Designing a nanobody against an addiction module component from Hydrotalea

The target, an addiction module component from Hydrotalea or possibly one domain of it: MSLFTEETLILYLYQETEPKLTREIEAALEDDIFLQEKLKMLQRSIKQLERLKNQSKLPREESVKSILAYAKKHAKK

The starting binder, a nanobody (VHH) of 121 residues: QVQLVESGGGLVQAGGSLRLSCAASGFSSDVWRMEWYRQAPGKEREGVAAIDLIGHGTRYADSVKGRFTISRDNAKNTVYLQMNSLKPEDTAVYYCNVLGIDNGGRIRPYWGQGTQVTVSA

Folding the sequences together gives this model.
Amino acid sequence: MSLFTEETLILYLYQETEPKLTREIEAALEDDIFLQEKLKMLQRSIKQLERLKNQSKLPREESVKSILAYAKKHAKK
Amino acid sequence: QVQLVESGGGLVQAGGSLRLSCAASGFSSDVWRMEWYRQAPGKEREGVAAIDLIGHGTRYADSVKGRFTISRDNAKNTVYLQMNSLKPEDTAVYYCNVLGIDNGGRIRPYWGQGTQVTVSA
Repeated sequence: MSLFTEETLILYLYQETEPKLTREIEAALEDDIFLQEKLKMLQRSIKQLERLKNQSKLPREESVKSILAYAKKHAKK
Repeated sequence: QVQLVESGGGLVQAGGSLRLSCAASGFSSDVWRMEWYRQAPGKEREGVAAIDLIGHGTRYADSVKGRFTISRDNAKNTVYLQMNSLKPEDTAVYYCNVLGIDNGGRIRPYWGQGTQVTVSA
């Protein structure tokens, strides 16, 4: 139902979304199975990317970009 | 069912220390993040400290930096908040917040019932 960008969802996982947007995402999680699955996929991608980097303390913008690239690459597999 | 068991609150004199614990259970796999929030009477709930699942990232409210330390035990899905140099301004109900995947496969935030911390002058 609600359409959130992958960037927005990554920011949510890092607790960087504005309070109003946070509430909207959390409300949508109650009823939107596709949002649920997307958020879980992004969470897994973040975990895998962080393990591979070991030392990665990338700036927020670099981290978001890297996560999205990783998720797109592995979703095709 | 998901359960969040908070403990460690109480009454303490200014300058004292407390350690809060929140044990999370009922999750099917990893807990992505664990956090402490607090709410003082007449104020909005505010974030105090956060730690991610991997344990490499922590965040603190400016008002508690240098005094509070968040940590976690991933094997027990338990988060701790070490509170040192407590001030009357730290008086609040402290809430554990956990974002994770429950046994039904849903990812969502869960909240504890809160534990009272009271710091007397």

The site is largely helical, mixing hydrophobic and charged residues. Binder W32 in CDR1 rests against target L13, Q43, I46 and K47, while binder E35 hydrogen-bonds to target Q15. CDR2 reaches target E50 and K57, and CDR3 covers target Y12, E26, E30, Q36, L39 and K40.

Numbering runs sequentially along each chain rather than following an antibody scheme. Every structure and change in binding here is computed, not measured. Each mutant edits the parent sequence, meaning the best binder so far.

Mutant 1. D52N+I101E+I107V, compared with the parent sequence, is predicted to enhance affinity. Binder D52 had no stable partner, whereas N52 hydrogen-bonds to target Q15 and the backbone of target L13. E101 lies against target K40, as the isoleucine did, and adds a salt bridge. The shorter V107 gives up target L39, which binder W32 now touches. The new polar pairings plausibly explain the gain, though the edits are not separated. All three are carried forward.

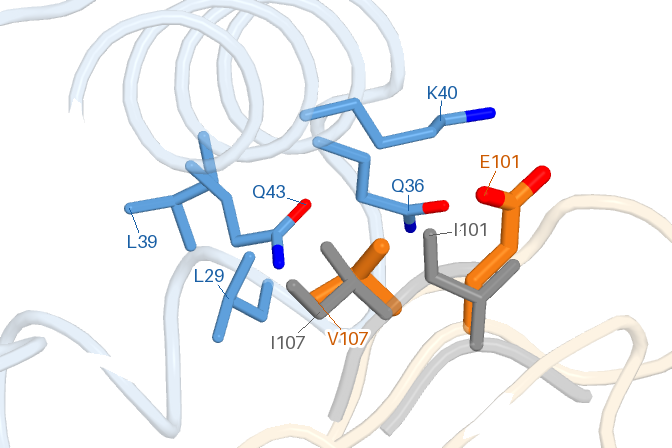
I107V and I101E near target Q36, L39 and K40, with old side chains gray, new ones orange and target residues blue. In every panel, a dashed line is a polar contact in that particular model; the text counts only contacts that most of the models share.

Mutant 2. For I51L+R106K, the prediction is that binding improves. Binder position 51 has no lasting target contact with either side chain. R106 grazed target Q36, and K106 only grazes target E30 and Q36, so the contacts do not explain the gain. Both edits join the parent sequence.

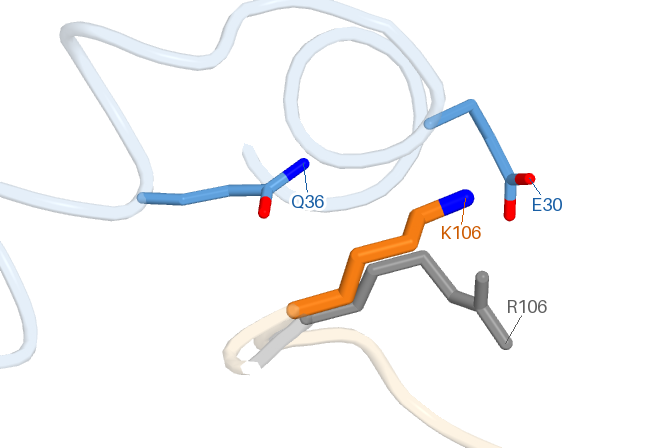
R106K beside target E30 and Q36.

Mutant 3. With G55R+G105R+P109S, predicted binding comes out much weaker than for the parent sequence. Binder R55 gains a salt bridge to target E16, and S109 adds a hydrogen bond to target E26. R105 keeps the glycine's backbone hydrogen bond to target K40 but brings a positive charge close to that lysine. Repulsion, or losing the backbone preferences of glycine and proline, may outweigh the new bonds. The edits are dropped.

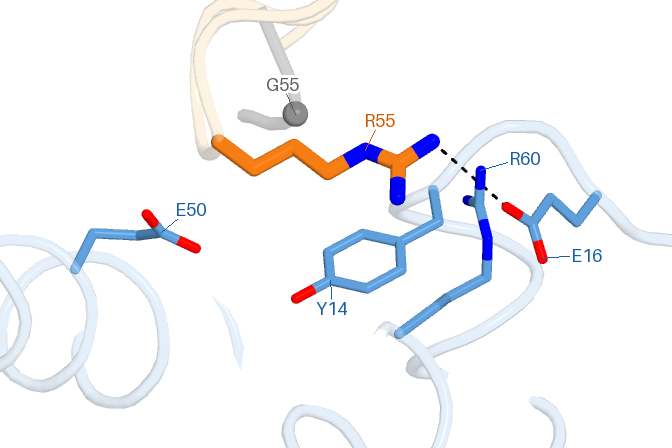
G55R with target Y14, E16 and E50.

Mutant 4. Relative to the parent sequence, A50V+I54V+R108K leaves the modelled association about unchanged. Binder V54 touches target L13, Y14 and I46 as the isoleucine did, and K108 keeps the salt bridge to target E30. V50 fits more closely against target Q15, while binder N52 loses its contacts there. Conserved chemistry and offsetting changes may explain the tie. The parent sequence stays.

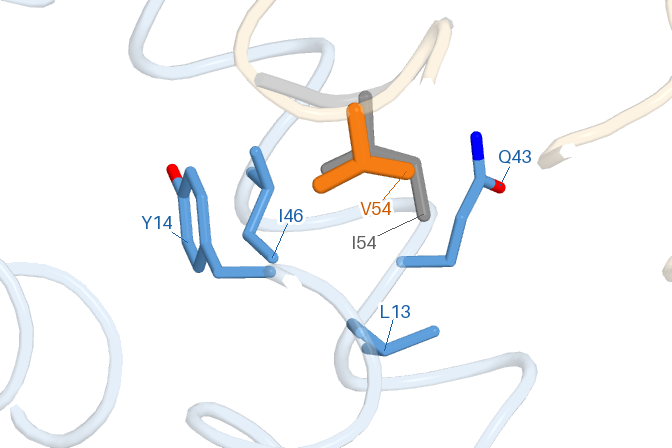
I54V among target L13, Y14 and I46.

Mutant 5. Predicted binding under G105P+P109T is severely impaired. No reliable complex emerges, so only the old contacts guide us. Binder G105 made a backbone hydrogen bond to target K40, and P109 rested on target E26. Moving proline from one position to the other may reshape CDR3. Neither edit is kept.

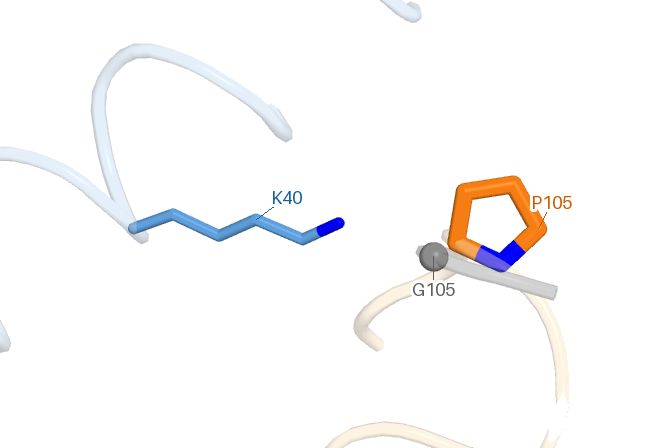
G105P next to target K40.

Mutant 6. A50S+E101Y is predicted to reduce affinity sharply. The mutant cannot be placed on the target with confidence. Binder A50 only brushed target Q15, but E101 formed a salt bridge with target K40, which neutral, bulky tyrosine cannot reproduce. That is a possible cause, and the pair is discarded.

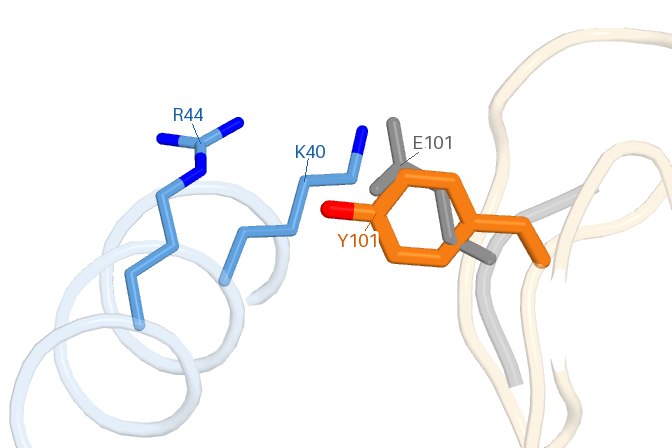
E101Y near target K40 and R44.

Mutant 7. For I54L+L99M, the computed result is that binding worsens greatly. Binder L54 retains target L13 and I46 but trades target Y14 for Q43, and M99 still lies on target Y12. Position 54 may prefer the beta-branched shape of isoleucine or valine, although such modest contact changes hardly explain so large a loss. The parent sequence is retained.

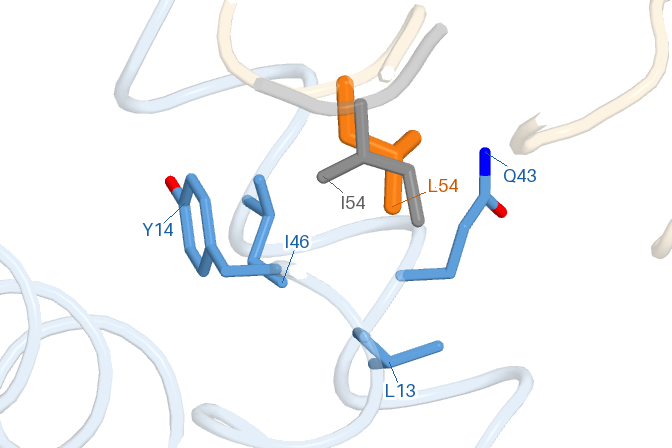
I54L among target L13, Y14, Q43 and I46.

Mutant 8. With R108N+P109Y, predicted binding comes out far weaker, and the pose is uncertain. Asparagine lacks the charge that paired binder R108 with target E30. Tyrosine replaces the compact proline on target E26 with a large side chain. Either could unsettle this end of CDR3, and both are left behind.

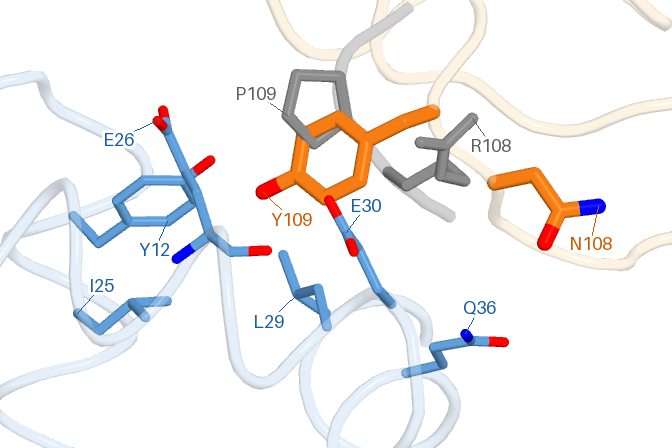
P109Y and R108N near target E26, L29 and E30.

Mutant 9. Relative to the parent sequence, G55P+L99E+V107D greatly weakens the predicted association. No dependable pose is found. Binder L99 covered target Y12, and V107 lay against target Q36 and K40. Carboxylates at these positions would be costly to shield from water, and proline at 55 could also strain CDR2. None is adopted.

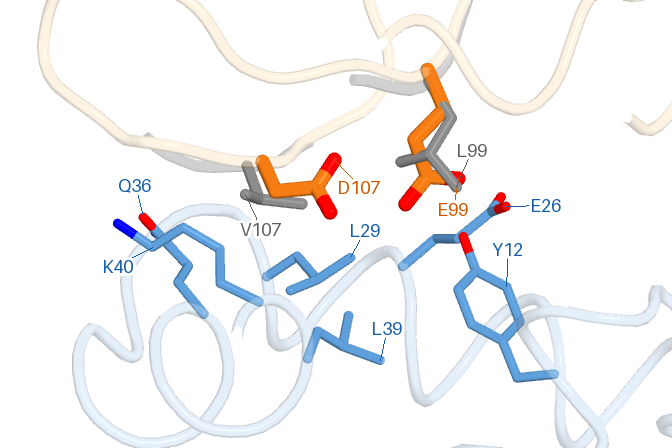
V107D and L99E, laid onto the parent's pose, near target Y12, Q36 and K40.

Mutant 10. Modelled binding under G105E+R108V+P109R is heavily impaired, with no trustworthy placement. Binder E105 might seem suited to target K40, and R109 to target E26. However, the edits remove a glycine, a proline and the charge facing target E30, so loop shape may matter more than these potential pairings. The mutant is set aside.

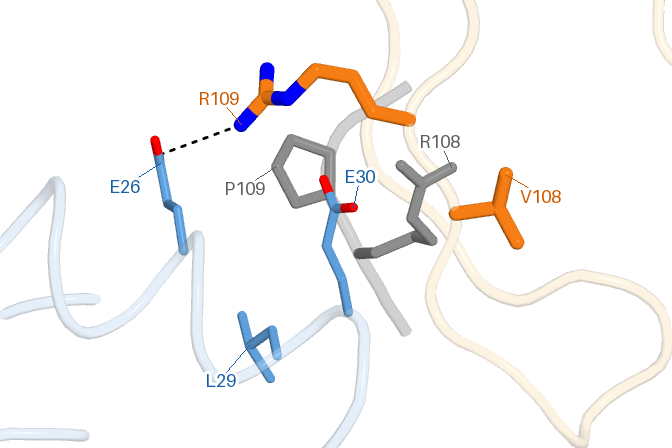
P109R and R108V near target E26, L29 and E30.

Mutant 11. E101N+K106S+P109Q is predicted to reduce affinity substantially. Again the pose is unreliable. Binder K106 had little contact to lose, which makes the lost charge opposite target K40 and the lost proline on target E26 the likelier causes. The parent sequence stands.

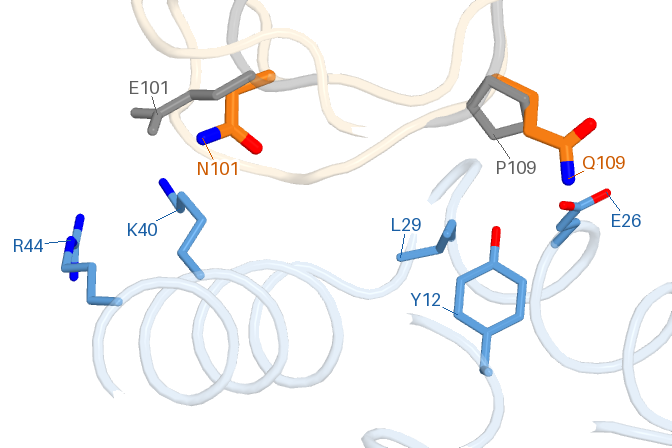
P109Q and E101N, laid onto the parent's pose, near target E26 and K40.

Mutant 12. For A50S+N52F+E101D, the prediction is that binding worsens markedly. Binder F52 contacts target Y12, L13 and Q15 but cannot make the asparagine's hydrogen bonds. S50 gains a hydrogen bond to target Q15, while binder E35 loses its own. D101 touches target K40 without a salt bridge, suggesting that aspartate is too short. The edits are not retained.

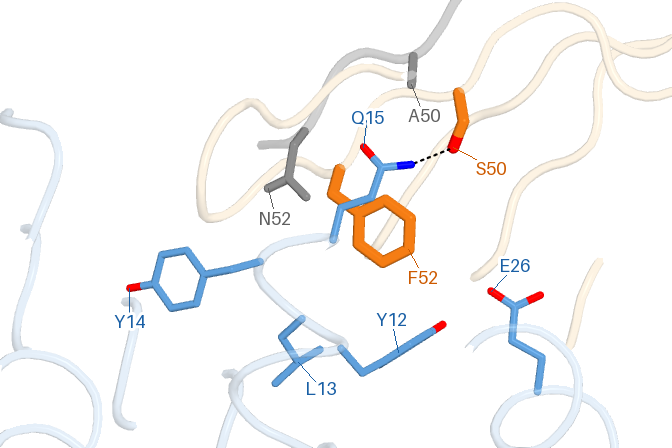
N52F and A50S near target Y12, L13 and Q15.

Mutant 13. With N52Q+V107I+R108N, computed binding comes out much weaker. The longer binder Q52 still bonds to target Q15, but its backbone partner shifts from target L13 to Y14. I107 makes the same contacts as valine, while N108 loses the salt bridge to target E30. Positions 52 and 108 are therefore the likelier culprits. Nothing is carried forward.

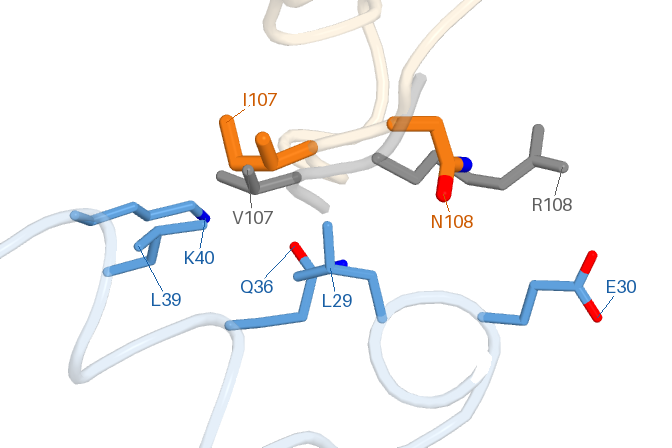
V107I and R108N near target E30, Q36 and K40.

Mutant 14. Relative to the parent sequence, N52Q+R108K+P109D strongly weakens the predicted association. The pose is unresolved. Binder K108 was tolerated in mutant 4, so suspicion falls on the lengthened residue 52 and on D109, which would bring a negative charge toward target E26. These edits are dropped.

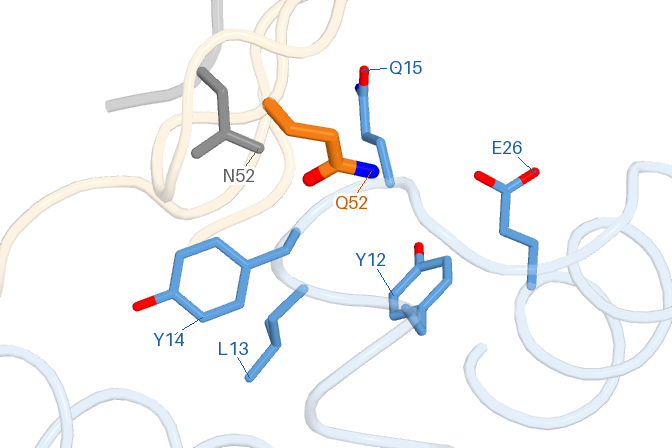
N52Q near target L13, Y14 and Q15.

Mutant 15. Predicted binding under N52T+V107Y+P109V is greatly impaired. Binder Y107 reaches target L39 and hydrogen-bonds to target Q43, but binder W32 loses target L39 and K40, perhaps through crowding. T52 makes neither of the asparagine's hydrogen bonds, and V109 still touches target E26. Gains at one position may thus be paid for elsewhere. The parent sequence is unchanged.

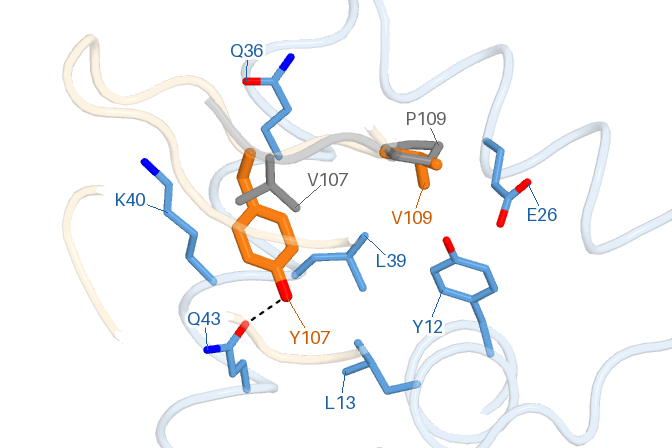
V107Y and P109V near target E26, L39, K40 and Q43.

Mutant 16. N52L+I54R+R108G is predicted to reduce affinity steeply. Binder R54 forms a salt bridge with target E50 but leaves the hydrophobic patch of target L13, Y14 and I46. L52 touches target Q15 without hydrogen bonding, and G108 cannot pair with target E30. One new ion pair apparently cannot offset these losses, and the edits are discarded.

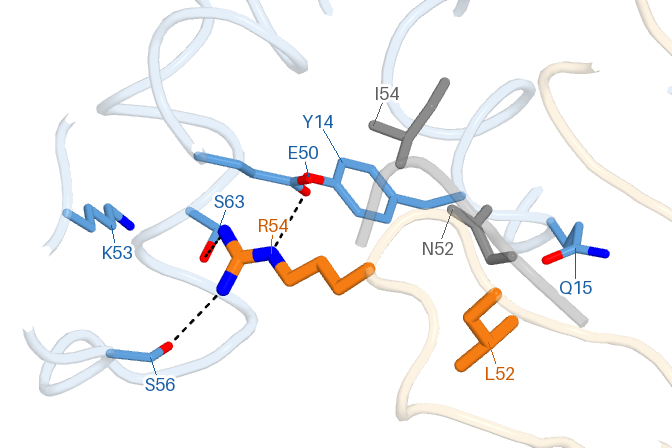
I54R and N52L near target Y14, Q15 and E50, with the parent laid onto the new pose.

The best design overall is mutant 2, carrying I51L+D52N+I101E+R106K+I107V. It is predicted to bind far better than the starting nanobody, with moderate confidence in the modelled interface.

Its sequence: QVQLVESGGGLVQAGGSLRLSCAASGFSSDVWRMEWYRQAPGKEREGVAALNLIGHGTRYADSVKGRFTISRDNAKNTVYLQMNSLKPEDTAVYYCNVLGEDNGGKVRPYWGQGTQVTVSA

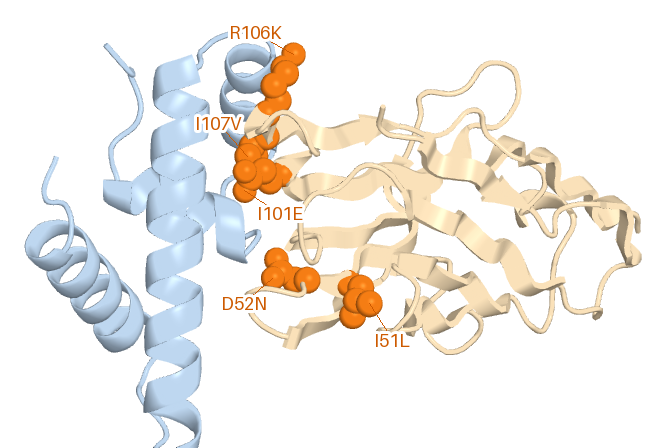
The whole final complex, with the target pale blue, the binder pale orange and side chains that differ from the start as orange spheres.

What does this target want? Because edits always came in groups, preferences at single positions are inferences. The predictions favor a hydrophobic core: binder W32 against target L13 and L39, isoleucine or valine at 54 against target L13, Y14 and I46, leucine at 99 on target Y12, and a modest aliphatic residue at 107 beside target Q36 and K40.

Around that core, they favor polar groups of suitable length and charge. Binder N52 and E35 hydrogen-bond to target Q15, E101 pairs with target K40, and arginine or lysine at 108 pairs with target E30. Binder R33 and R59 add salt bridges to target E26 and E16.

The predictions also favor keeping binder G55, G105, P109 and N52, since every mutant replacing any of them fares much worse. They argue against putting charges at the hydrophobic positions, placing a like charge beside target K40 or E26, and giving up an established contact for extra bulk.